Engineer: The target is a type II toxin-antitoxin system YafQ family toxin from Lacticaseibacillus: MSLLKLKYTHSAKKQLKKINLSSEDKDCLEKCLDSLCVGKELPKRYHDHSLSGNWINHREFHLRPNLLVIYSIDGEELILTVVAVGRHHNLLGI

The starting nanobody, numbered sequentially along its chain, is: EVQLVESGGGVVQPGGSLRLSCVASRITSYINMIAWYRQTPGNQRDWLATITVHGRTSYADSVKGRFTVSRDNAKNTVYLQMNSLRPEDTALYYCRDPVESYWGQGTLVTVSS

Predicted structure:
């Protein structure tokens, strides 16, 4: 049972439409977000970790090696927000 | 920074009960979301339950009905009440802050026949 409400920013929604994930990647994304929404840690292969700098208080995981999902959790309002989805260089400028 | 310390582990007979504690200390005045896990040697950590800052809970099917998570905001403490314990519940038990992703050292629970 979900404990966090899942939200997407407008830009994350547009990025997802542009990427047009495969059926398998959509399933993986849903499972990852469902896990995060009950407070579970993602499997190690997703490399979920905190970001810094301009992305302070945000986290990212790798849906695929070159496909990032950036999110934040508001622990008081119980909201998980997907903020950005895209390739590493497009989101982090490397 | 948030530090988490688990306590209350020990040796208990099958069918017995045990209450674990997790102390979450933070500079802020509120208690965040806490999740409980357990781990046996050679295996990944298994998620057991999560409690929100407002006291809502979610449980893994494997422990539903036997384990209860609760919190005492006055003591800044989260509890895991474990009832009807079985030998397969023997494990190292951890609490975790899912927002900050910190882990404690764990507390050992042994259920011996």
């Amino acid at each position: 049972m979900s404990l966090l409400k899942l939200k997407y920013t407008h830009s994350a929604k547009k990025q997802l439409k542009k990427i047009n994930l495969s059926s398998e990647d959509k399933d993986c994304l849903e499972k990852c977000l469902d896990s995060l929404c009950v407070g579970k840690e993602l499997p190690k292969r997703y490399h979920d970790h905190s970001l810094s700098g301009n992305w302070i208080n945000h986290r990212e995981f790798h849906l695929r090696p070159n496909l990032l999902v950036i999110y934040s959790i508001d622990g008081e309002e119980l909201i998980l927000t997907v903020v950005a989805v895209g390739r590493h260089h497009n989101l982090l400028g490397i | 920074e948030v530090q988490l310390v688990e306590s209350g582990g020990g040796v208990v007979q099958p069918g017995g009960s045990l209450r674990l504690s997790c102390v979450a200390s933070r500079i802020t005045s509120y208690i965040n979301m806490i999740a409980w896990y357990r781990q046996t040697p050679g295996n990944q950590r298994d998620w057991l339950a999560t409690i929100t800052v407002h006291g809502r809970t979610s449980y893994a099917d494997s422990v539903k009905g036997r384990f209860t998570v609760s919190r005492d905001n006055a003591k800044n403490t989260v509890y895991l009440q474990m009832n009807s314990l079985r030998p397969e519940d023997t494990a190292l038990y951890y609490c975790r802050d899912p927002v900050e992703s910190y882990w404690g050292q764990g507390t050992l629970v042994t259920v011996s026949s």

Analyst: Every structure and outcome here is computed, with no measurement behind it.

Engineer: What does Tyr30Trp + Arg96Ser do in the binder?

Analyst: Tyr30 in CDR1 rests on target Glu76, while Arg96 in CDR3 hydrogen-bonds to the target's Gly39 backbone and lies against Glu41. Computed binding goes down sharply. The variant cannot be placed reliably. Losing a long, positive side chain beside a glutamate may matter, but the two changes are not separated.

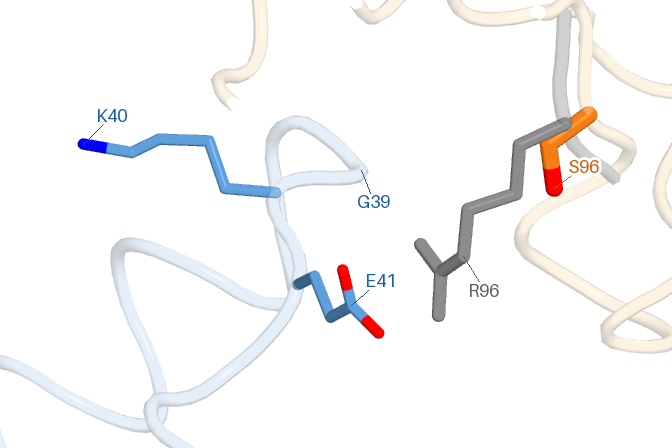
Arg96Ser near Gly39, Lys40 and Glu41, with the old side chain gray, the new one orange and target residues blue. These views use one predicted model apiece and draw its polar contacts as dashes; only those that persist from model to model count as bonds in the text.

Engineer: And Tyr30Lys + Thr52Ser + Val99Thr?

Analyst: Besides Tyr30's contact with target Glu76, Thr52 in CDR2 meets target Leu3 and Leu78, and Val99 in CDR3 meets target Ile73. The predicted effect is negative. Thr99 keeps Ile73, but Lys30 finds no lasting partner and Ser52 loses Leu3. Binder Tyr37 and Arg96 also let go, despite new hydrogen bonds elsewhere. Less hydrophobic surface against greasy target residues is a plausible cost.

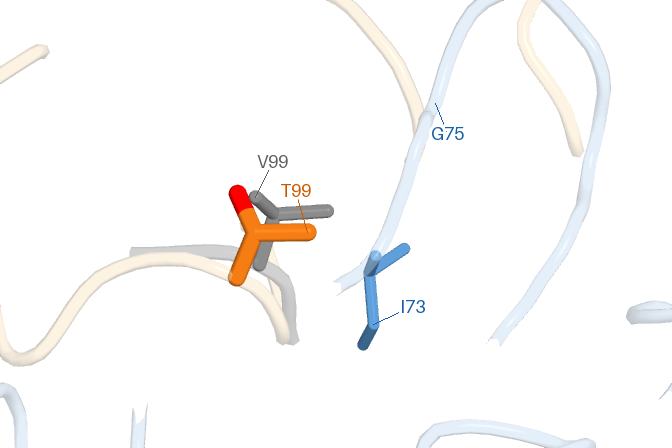
Val99Thr beside target Ile73 and Gly75.

Engineer: What about Ser58Tyr + Val99Trp?

Analyst: Ser58 in CDR2 touches target Leu3, and Val99 touches target Ile73. The pair is expected to reduce affinity greatly. No dependable binding arrangement emerges, so crowding by one or both aromatic rings is only a guess.

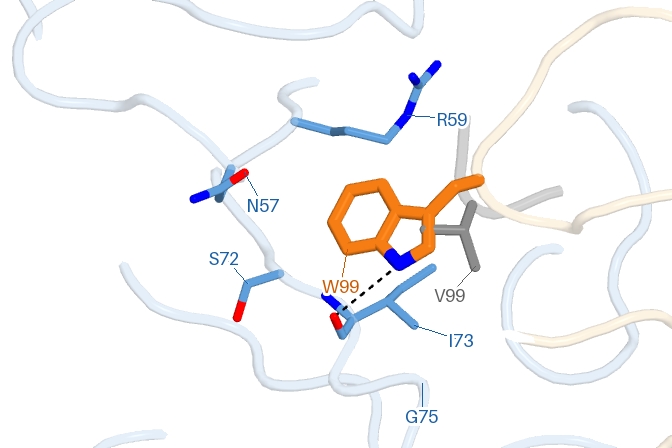
Val99Trp with target Asn57, Arg59, Ser72, Ile73 and Gly75.

Engineer: How does Val53Leu + Arg56Leu fare?

Analyst: Both are in CDR2, where Val53 skims target Gly75, Glu76 and Leu78, and Arg56 lies along target Leu3. This variant is far inferior by the score. Leu53 makes no persistent contact, Leu56 hardly reaches Leu3, and binder Arg96 loses its hydrogen bond. Arginine's long stem may cover Leu3 better than a shorter, branched leucine can.

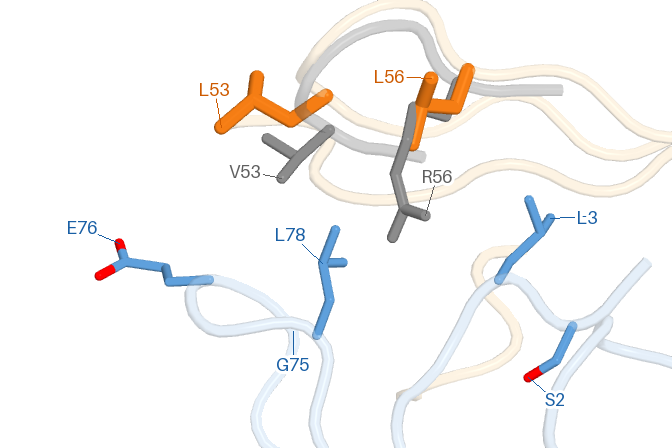
Arg56Leu and Val53Leu with target Ser2, Leu3, Gly75, Glu76 and Leu78.

Engineer: Next is His54Phe + Arg96Gly + Pro98Arg.

Analyst: His54 in CDR2 hydrogen-bonds to the target's Glu76 backbone and touches Leu78. In CDR3, Arg96 holds target Gly39 and Glu41, and Pro98 sits against Gly39. Computed binding goes down steeply, and the docking is uncertain. Two hydrogen-bonding side chains vanish while a bulky one arrives beside Gly39, and any of these could be responsible.

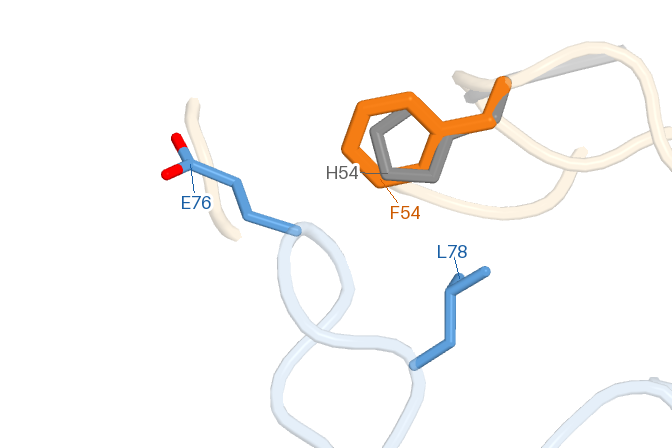
His54Phe near target Glu76 and Leu78, with the variant superimposed on the parent's pose.

Engineer: What happens with Ser58Glu + Arg96Asn?

Analyst: Ser58 starts against target Leu3, and Arg96 against target Gly39 and Glu41. This is expected to reduce affinity. Glu58 reaches further, meeting target Met1, Leu3 and Val38, but Asn96 loses its hold, and binder Tyr37 loses its bond to the Glu41 backbone. Every variant so far that replaces Arg96 falls behind, suggesting that its reach and charge suit this spot.

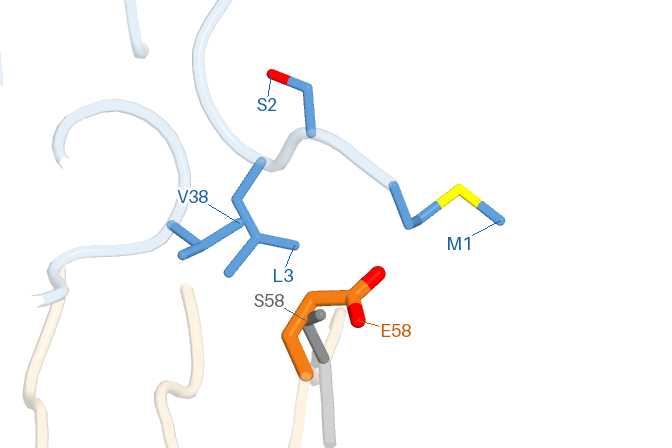
Ser58Glu among target Met1, Ser2, Leu3 and Val38.

Engineer: And Ala35Val + Ser58Asn?

Analyst: Ala35, at the end of CDR1, only brushes target Gly39, while Ser58 touches target Leu3. The predicted effect is strongly negative. Val35 presses against Gly39, and Asn58 adds a hydrogen bond to the target's Met1 backbone. However, binder Tyr37 and Arg96 lose their grip on Gly39 and Glu41. The larger valine may push that target loop away.

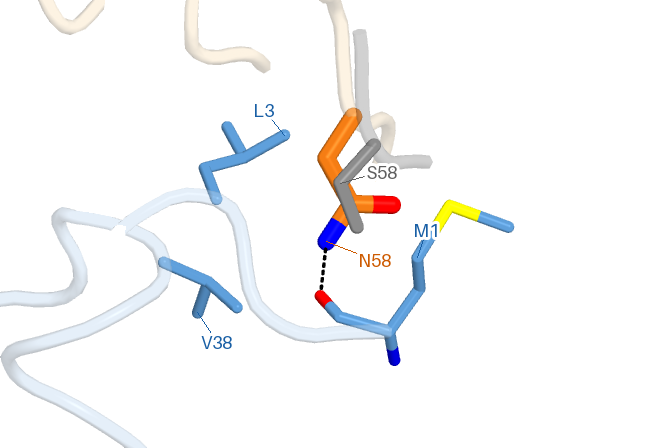
Ser58Asn with target Met1, Leu3 and Val38.

Engineer: What comes of Thr52Lys + Arg56Lys + Ser58Lys?

Analyst: All three original residues touch target Leu3, and Thr52 also reaches Leu78. By the score, the variant is much inferior. Its position on the target is unresolved. Clustering three charged lysines around a leucine patch probably suits it poorly, especially at 52, which meets both leucines.

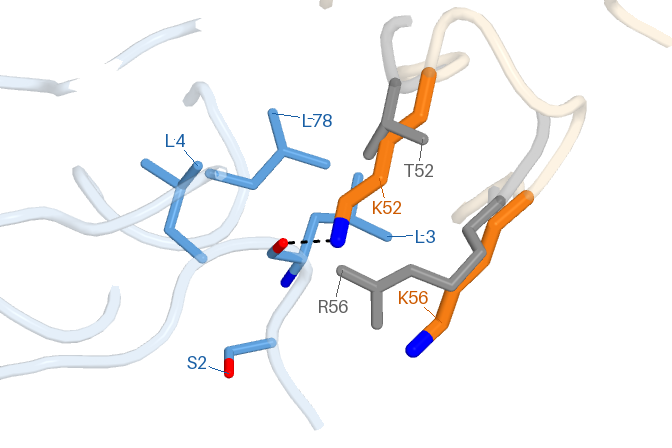
Thr52Lys and Arg56Lys near target Ser2, Leu3, Leu4 and Leu78.

Engineer: How about Pro98Glu + Ser101Asn?

Analyst: In CDR3, Pro98 rests on target Gly39, and Ser101 grazes target Arg59. Computed binding goes down a long way. There is no trustworthy complex to inspect, though a glutamate at 98 might be awkward against the target backbone and near the like charge of Glu41.

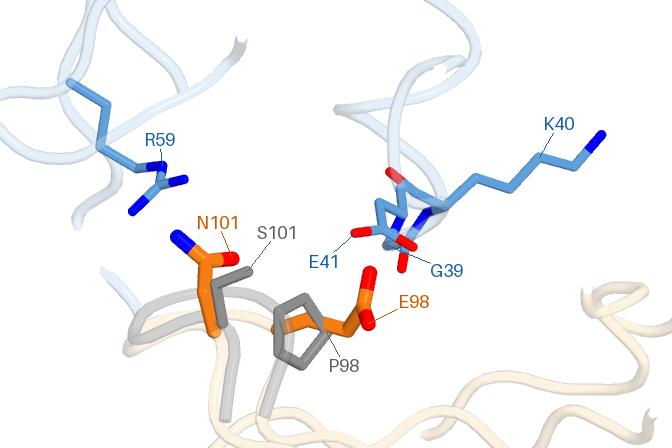
Pro98Glu and Ser101Asn, with the variant overlaid on the parent's pose, near target Gly39, Lys40, Glu41 and Arg59.

Engineer: What does Asn32Phe + Thr52Val do?

Analyst: Asn32 in CDR1 scarcely meets target Gly75, and Thr52 touches target Leu3 and Leu78. The pair is expected to enhance affinity, and it becomes the parent sequence. Phe32 lies over target Gly75 and Glu76, while Val52 keeps both leucines, although binder Arg96 loses its hydrogen bond. Swapping threonine's hydroxyl for a methyl plausibly suits the leucines, but either change could supply the gain.

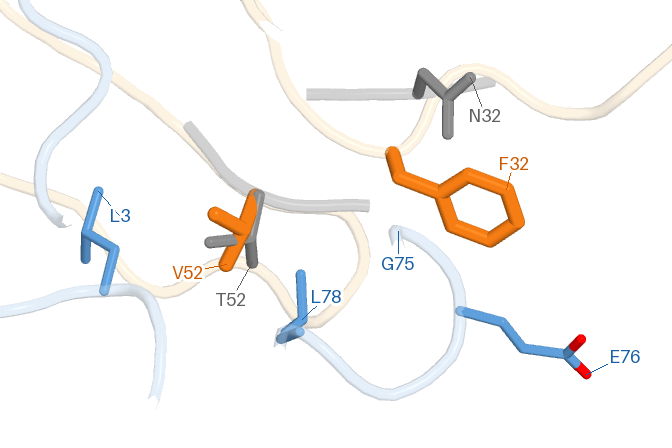
Thr52Val and Asn32Phe with target Leu3, Gly75, Glu76 and Leu78.

Engineer: Then Met33Phe + Ser58Arg?

Analyst: Met33 in CDR1 touches target Leu4. Ser58 now bonds to the target's Met1 backbone and touches Leu3 and Val38. The predicted effect is neutral, so the parent sequence stays. Phe33 adds target Val38, Gly39 and Ile73, and Arg58 adds a bond to the Ser2 backbone. Binder Tyr37 and Arg96 both lose Glu41, which may cancel those gains.

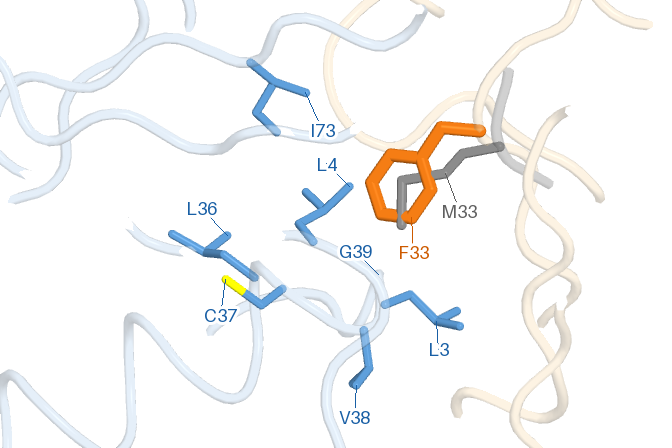
Met33Phe among target Leu3, Leu4, Leu36, Cys37, Val38, Gly39 and Ile73.

Engineer: And Phe32Pro + Pro98Ala?

Analyst: Phe32 covers target Gly75 and Glu76, and Pro98 meets target Gly39. Computed binding goes up, so both changes enter the parent sequence. Pro32 keeps only Gly75, Ala98 still touches Gly39, and binder Arg96 regains its bond to that backbone. A small, less constrained residue at 98 may let CDR3 settle, though its contribution is not isolated.

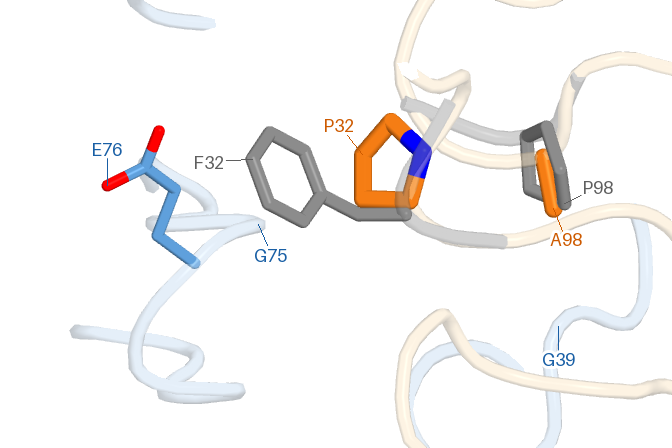
Phe32Pro and Pro98Ala with target Gly39, Gly75 and Glu76.

Engineer: What about Ile31Leu + Glu100Lys + Ser101Gly?

Analyst: Ile31 in CDR1 has no regular partner. In CDR3, Glu100 and Ser101 skim target Arg59, and Ser101 also skims Glu41. The variant is about level by the score and is not kept. Leu31 and Gly101 contribute little contact, while Lys100 hydrogen-bonds to target Asn57 and, through its backbone, Arg59. Perhaps offsetting this, binder Arg96 loses its Gly39 bond and sits near the like-charged Arg59.

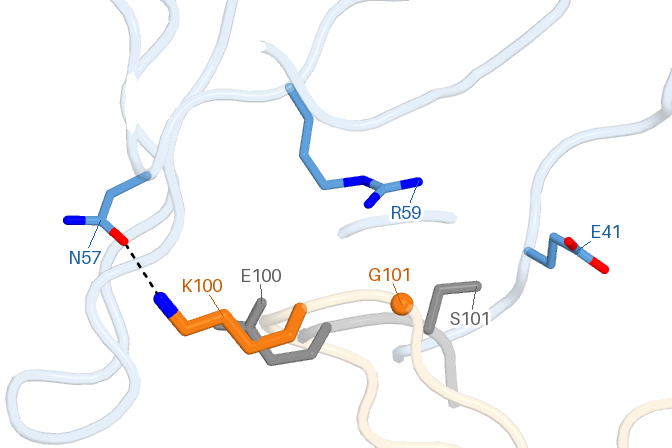
Glu100Lys and Ser101Gly with target Glu41, Asn57 and Arg59.

Engineer: How does Pro32Phe + His54Asp + Thr57Ser turn out?

Analyst: Pro32 touches target Gly75. In CDR2, His54 now only brushes target Glu76 and Leu78, and Thr57 brushes Leu3. This variant is superior by the score and takes over as the parent sequence. Phe32 recovers Glu76, Asp54 settles against Leu78, and Ser57 stays peripheral, while two hydrogen bonds elsewhere disappear. Combining the ring at 32 with Ala98 may help, but the three changes share the credit.

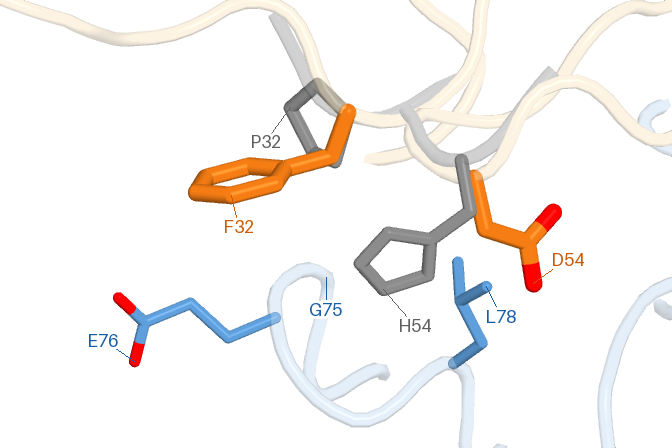
Pro32Phe and His54Asp with target Gly75, Glu76 and Leu78.

Engineer: Next is Phe32Leu + Thr50Ile.

Analyst: Phe32 lies on target Gly75 and Glu76. Thr50 in CDR2 touches target Leu3 and Val38 and hydrogen-bonds to the Val38 backbone. A large reduction in affinity is expected. Leu32 keeps both partners, but Ile50 loses Val38, and binder Met33 loses Leu3, Val38 and Gly39. Isoleucine has no hydroxyl to make that bond and is bulkier, so it is the likelier cause.

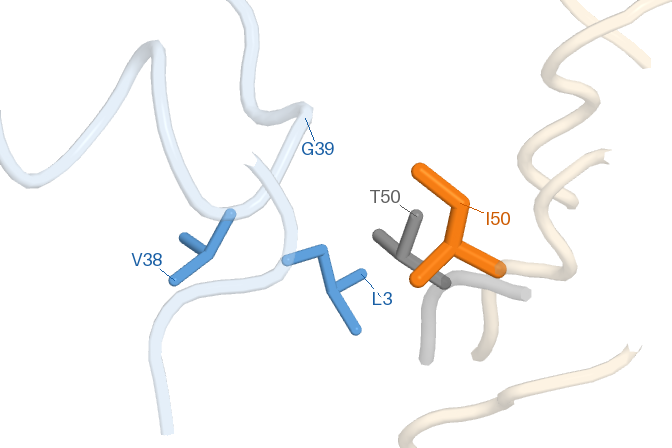
Thr50Ile beside target Leu3, Val38 and Gly39.

Engineer: And Phe32Asn + Met33Phe?

Analyst: Phe32 has target Gly75 and Glu76, while Met33 now spans target Leu3, Leu4, Val38 and Gly39. Computed binding is essentially unchanged, and the parent sequence stands. Asn32 retains only Gly75, and Phe33 trades Leu3 for Ile73. Phe33 has now appeared in two neutral variants, suggesting that this site accepts either large hydrophobic residue.

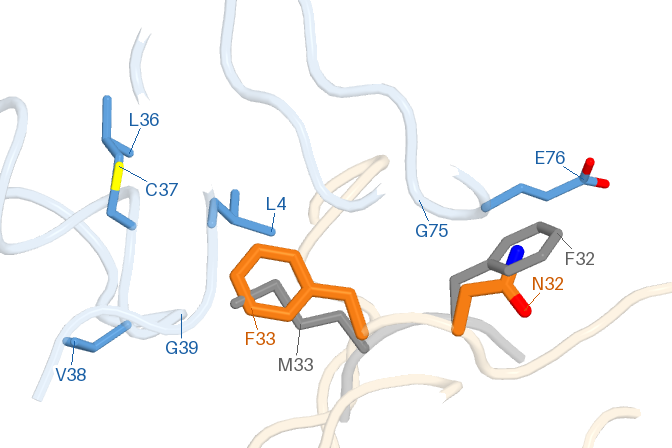
Met33Phe and Phe32Asn with target Leu4, Leu36, Cys37, Val38, Gly39, Gly75 and Glu76.

Engineer: What follows from Ser57Glu + Val99Ser + Ser101Arg?

Analyst: Ser57 and Ser101 make glancing contact with target Leu3 and Arg59 respectively, and Val99 rests on target Ile73. The predicted effect is heavily negative. Ser99 leaves Ile73, Glu57 stays marginal, and Arg101 just reaches target Asp48 and His49. CDR1 contacts also shift, with Met33 losing Leu3 and Val38. Removing valine's hydrophobic cover from Ile73 may explain part of the drop.

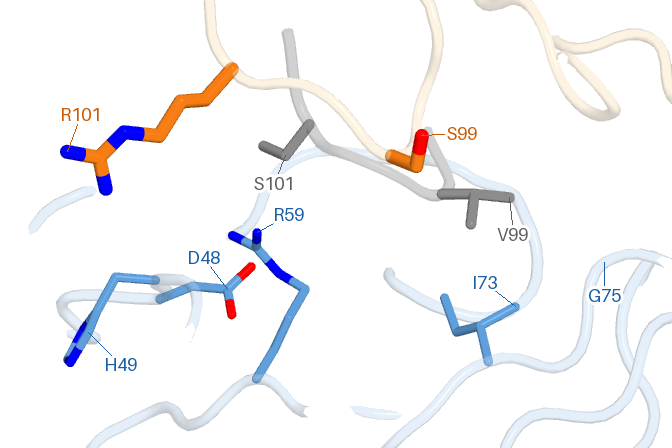
Ser101Arg and Val99Ser with target Asp48, His49, Arg59, Ile73 and Gly75.

Engineer: What about Ser58Lys + Ser101Arg?

Analyst: Ser58 touches target Leu3, and Ser101 grazes target Arg59. Computed binding goes down. Lys58 adds target Met1 and Val38, while Arg101 forms a salt bridge with target Asp48 and a hydrogen bond to Tyr71. Yet Arg101 also lies against the positive Arg59, and binder Asp54, Arg96 and Trp103 each lose a contact. Repulsion and those losses may outweigh the additions.

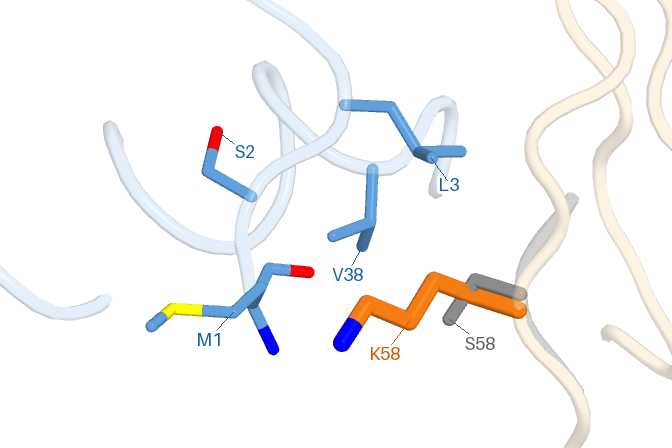
Ser58Lys with target Met1, Ser2, Leu3 and Val38.

Engineer: And Asp54Asn + Ser101Ala?

Analyst: Asp54 sits against target Leu78, and Ser101 lightly meets target Arg59. No real shift in affinity is expected, so neither change is kept. Asn54 and Ala101 make the same contacts as their predecessors, suggesting that neither the charge at 54 nor the hydroxyl at 101 is essential.

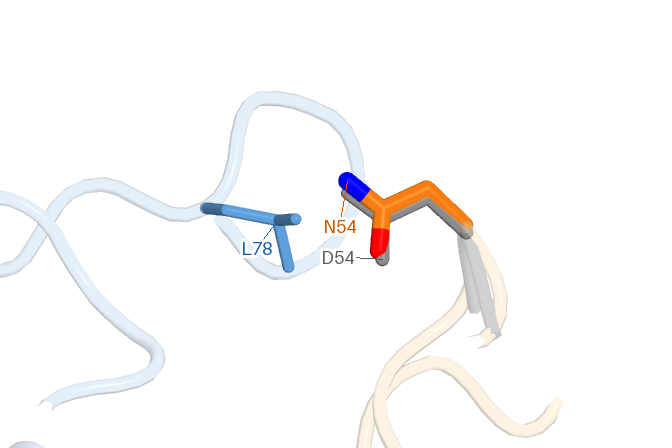
Asp54Asn beside target Leu78.

Engineer: Which design comes out best overall?

Analyst: It carries Asn32Phe + Thr52Val + His54Asp + Thr57Ser + Pro98Ala. It is far superior to the start by the score, and its interface is predicted with confidence: EVQLVESGGGVVQPGGSLRLSCVASRITSYIFMIAWYRQTPGNQRDWLATIVVDGRSSYADSVKGRFTVSRDNAKNTVYLQMNSLRPEDTALYYCRDAVESYWGQGTLVTVSS

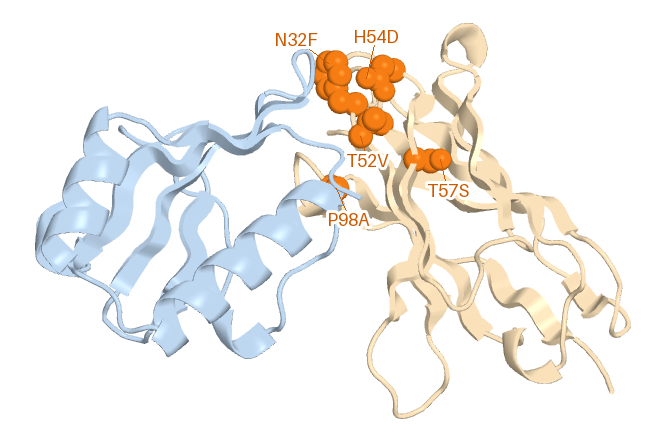
The whole final complex, with the target pale blue, the binder pale orange and side chains that differ from the start as orange spheres.

Engineer: What does this target want from a binder?

Analyst: The predictions favor hydrophobic cover with a few well-placed backbone hydrogen bonds, though every inference comes from combined changes. Binder Val52 suits target Leu3 and Leu78, methionine or phenylalanine at 33 suits Leu4 and Val38, and Val99 suits Ile73. Phe32 covers target Gly75 and Glu76, although that position tolerates alternatives. Arg56 supplies a long stem beside Leu3, and aspartate or asparagine fits at 54.

Along the target's stretch from Val38 to Glu41, the predictions favor Thr50's hydroxyl, Arg96's reach and charge, the framework aromatics Tyr37, Trp47 and Trp103, and small alanines at 35 and 98.

They disfavor variants that replace Thr50 or Arg96, add bulk beside target Gly39, put polar residues at 52 or 99, or bring arginine to 101 near target Arg59. Extra contacts at the edge, as from longer residues at 58, bring no predicted gain when existing ones are lost.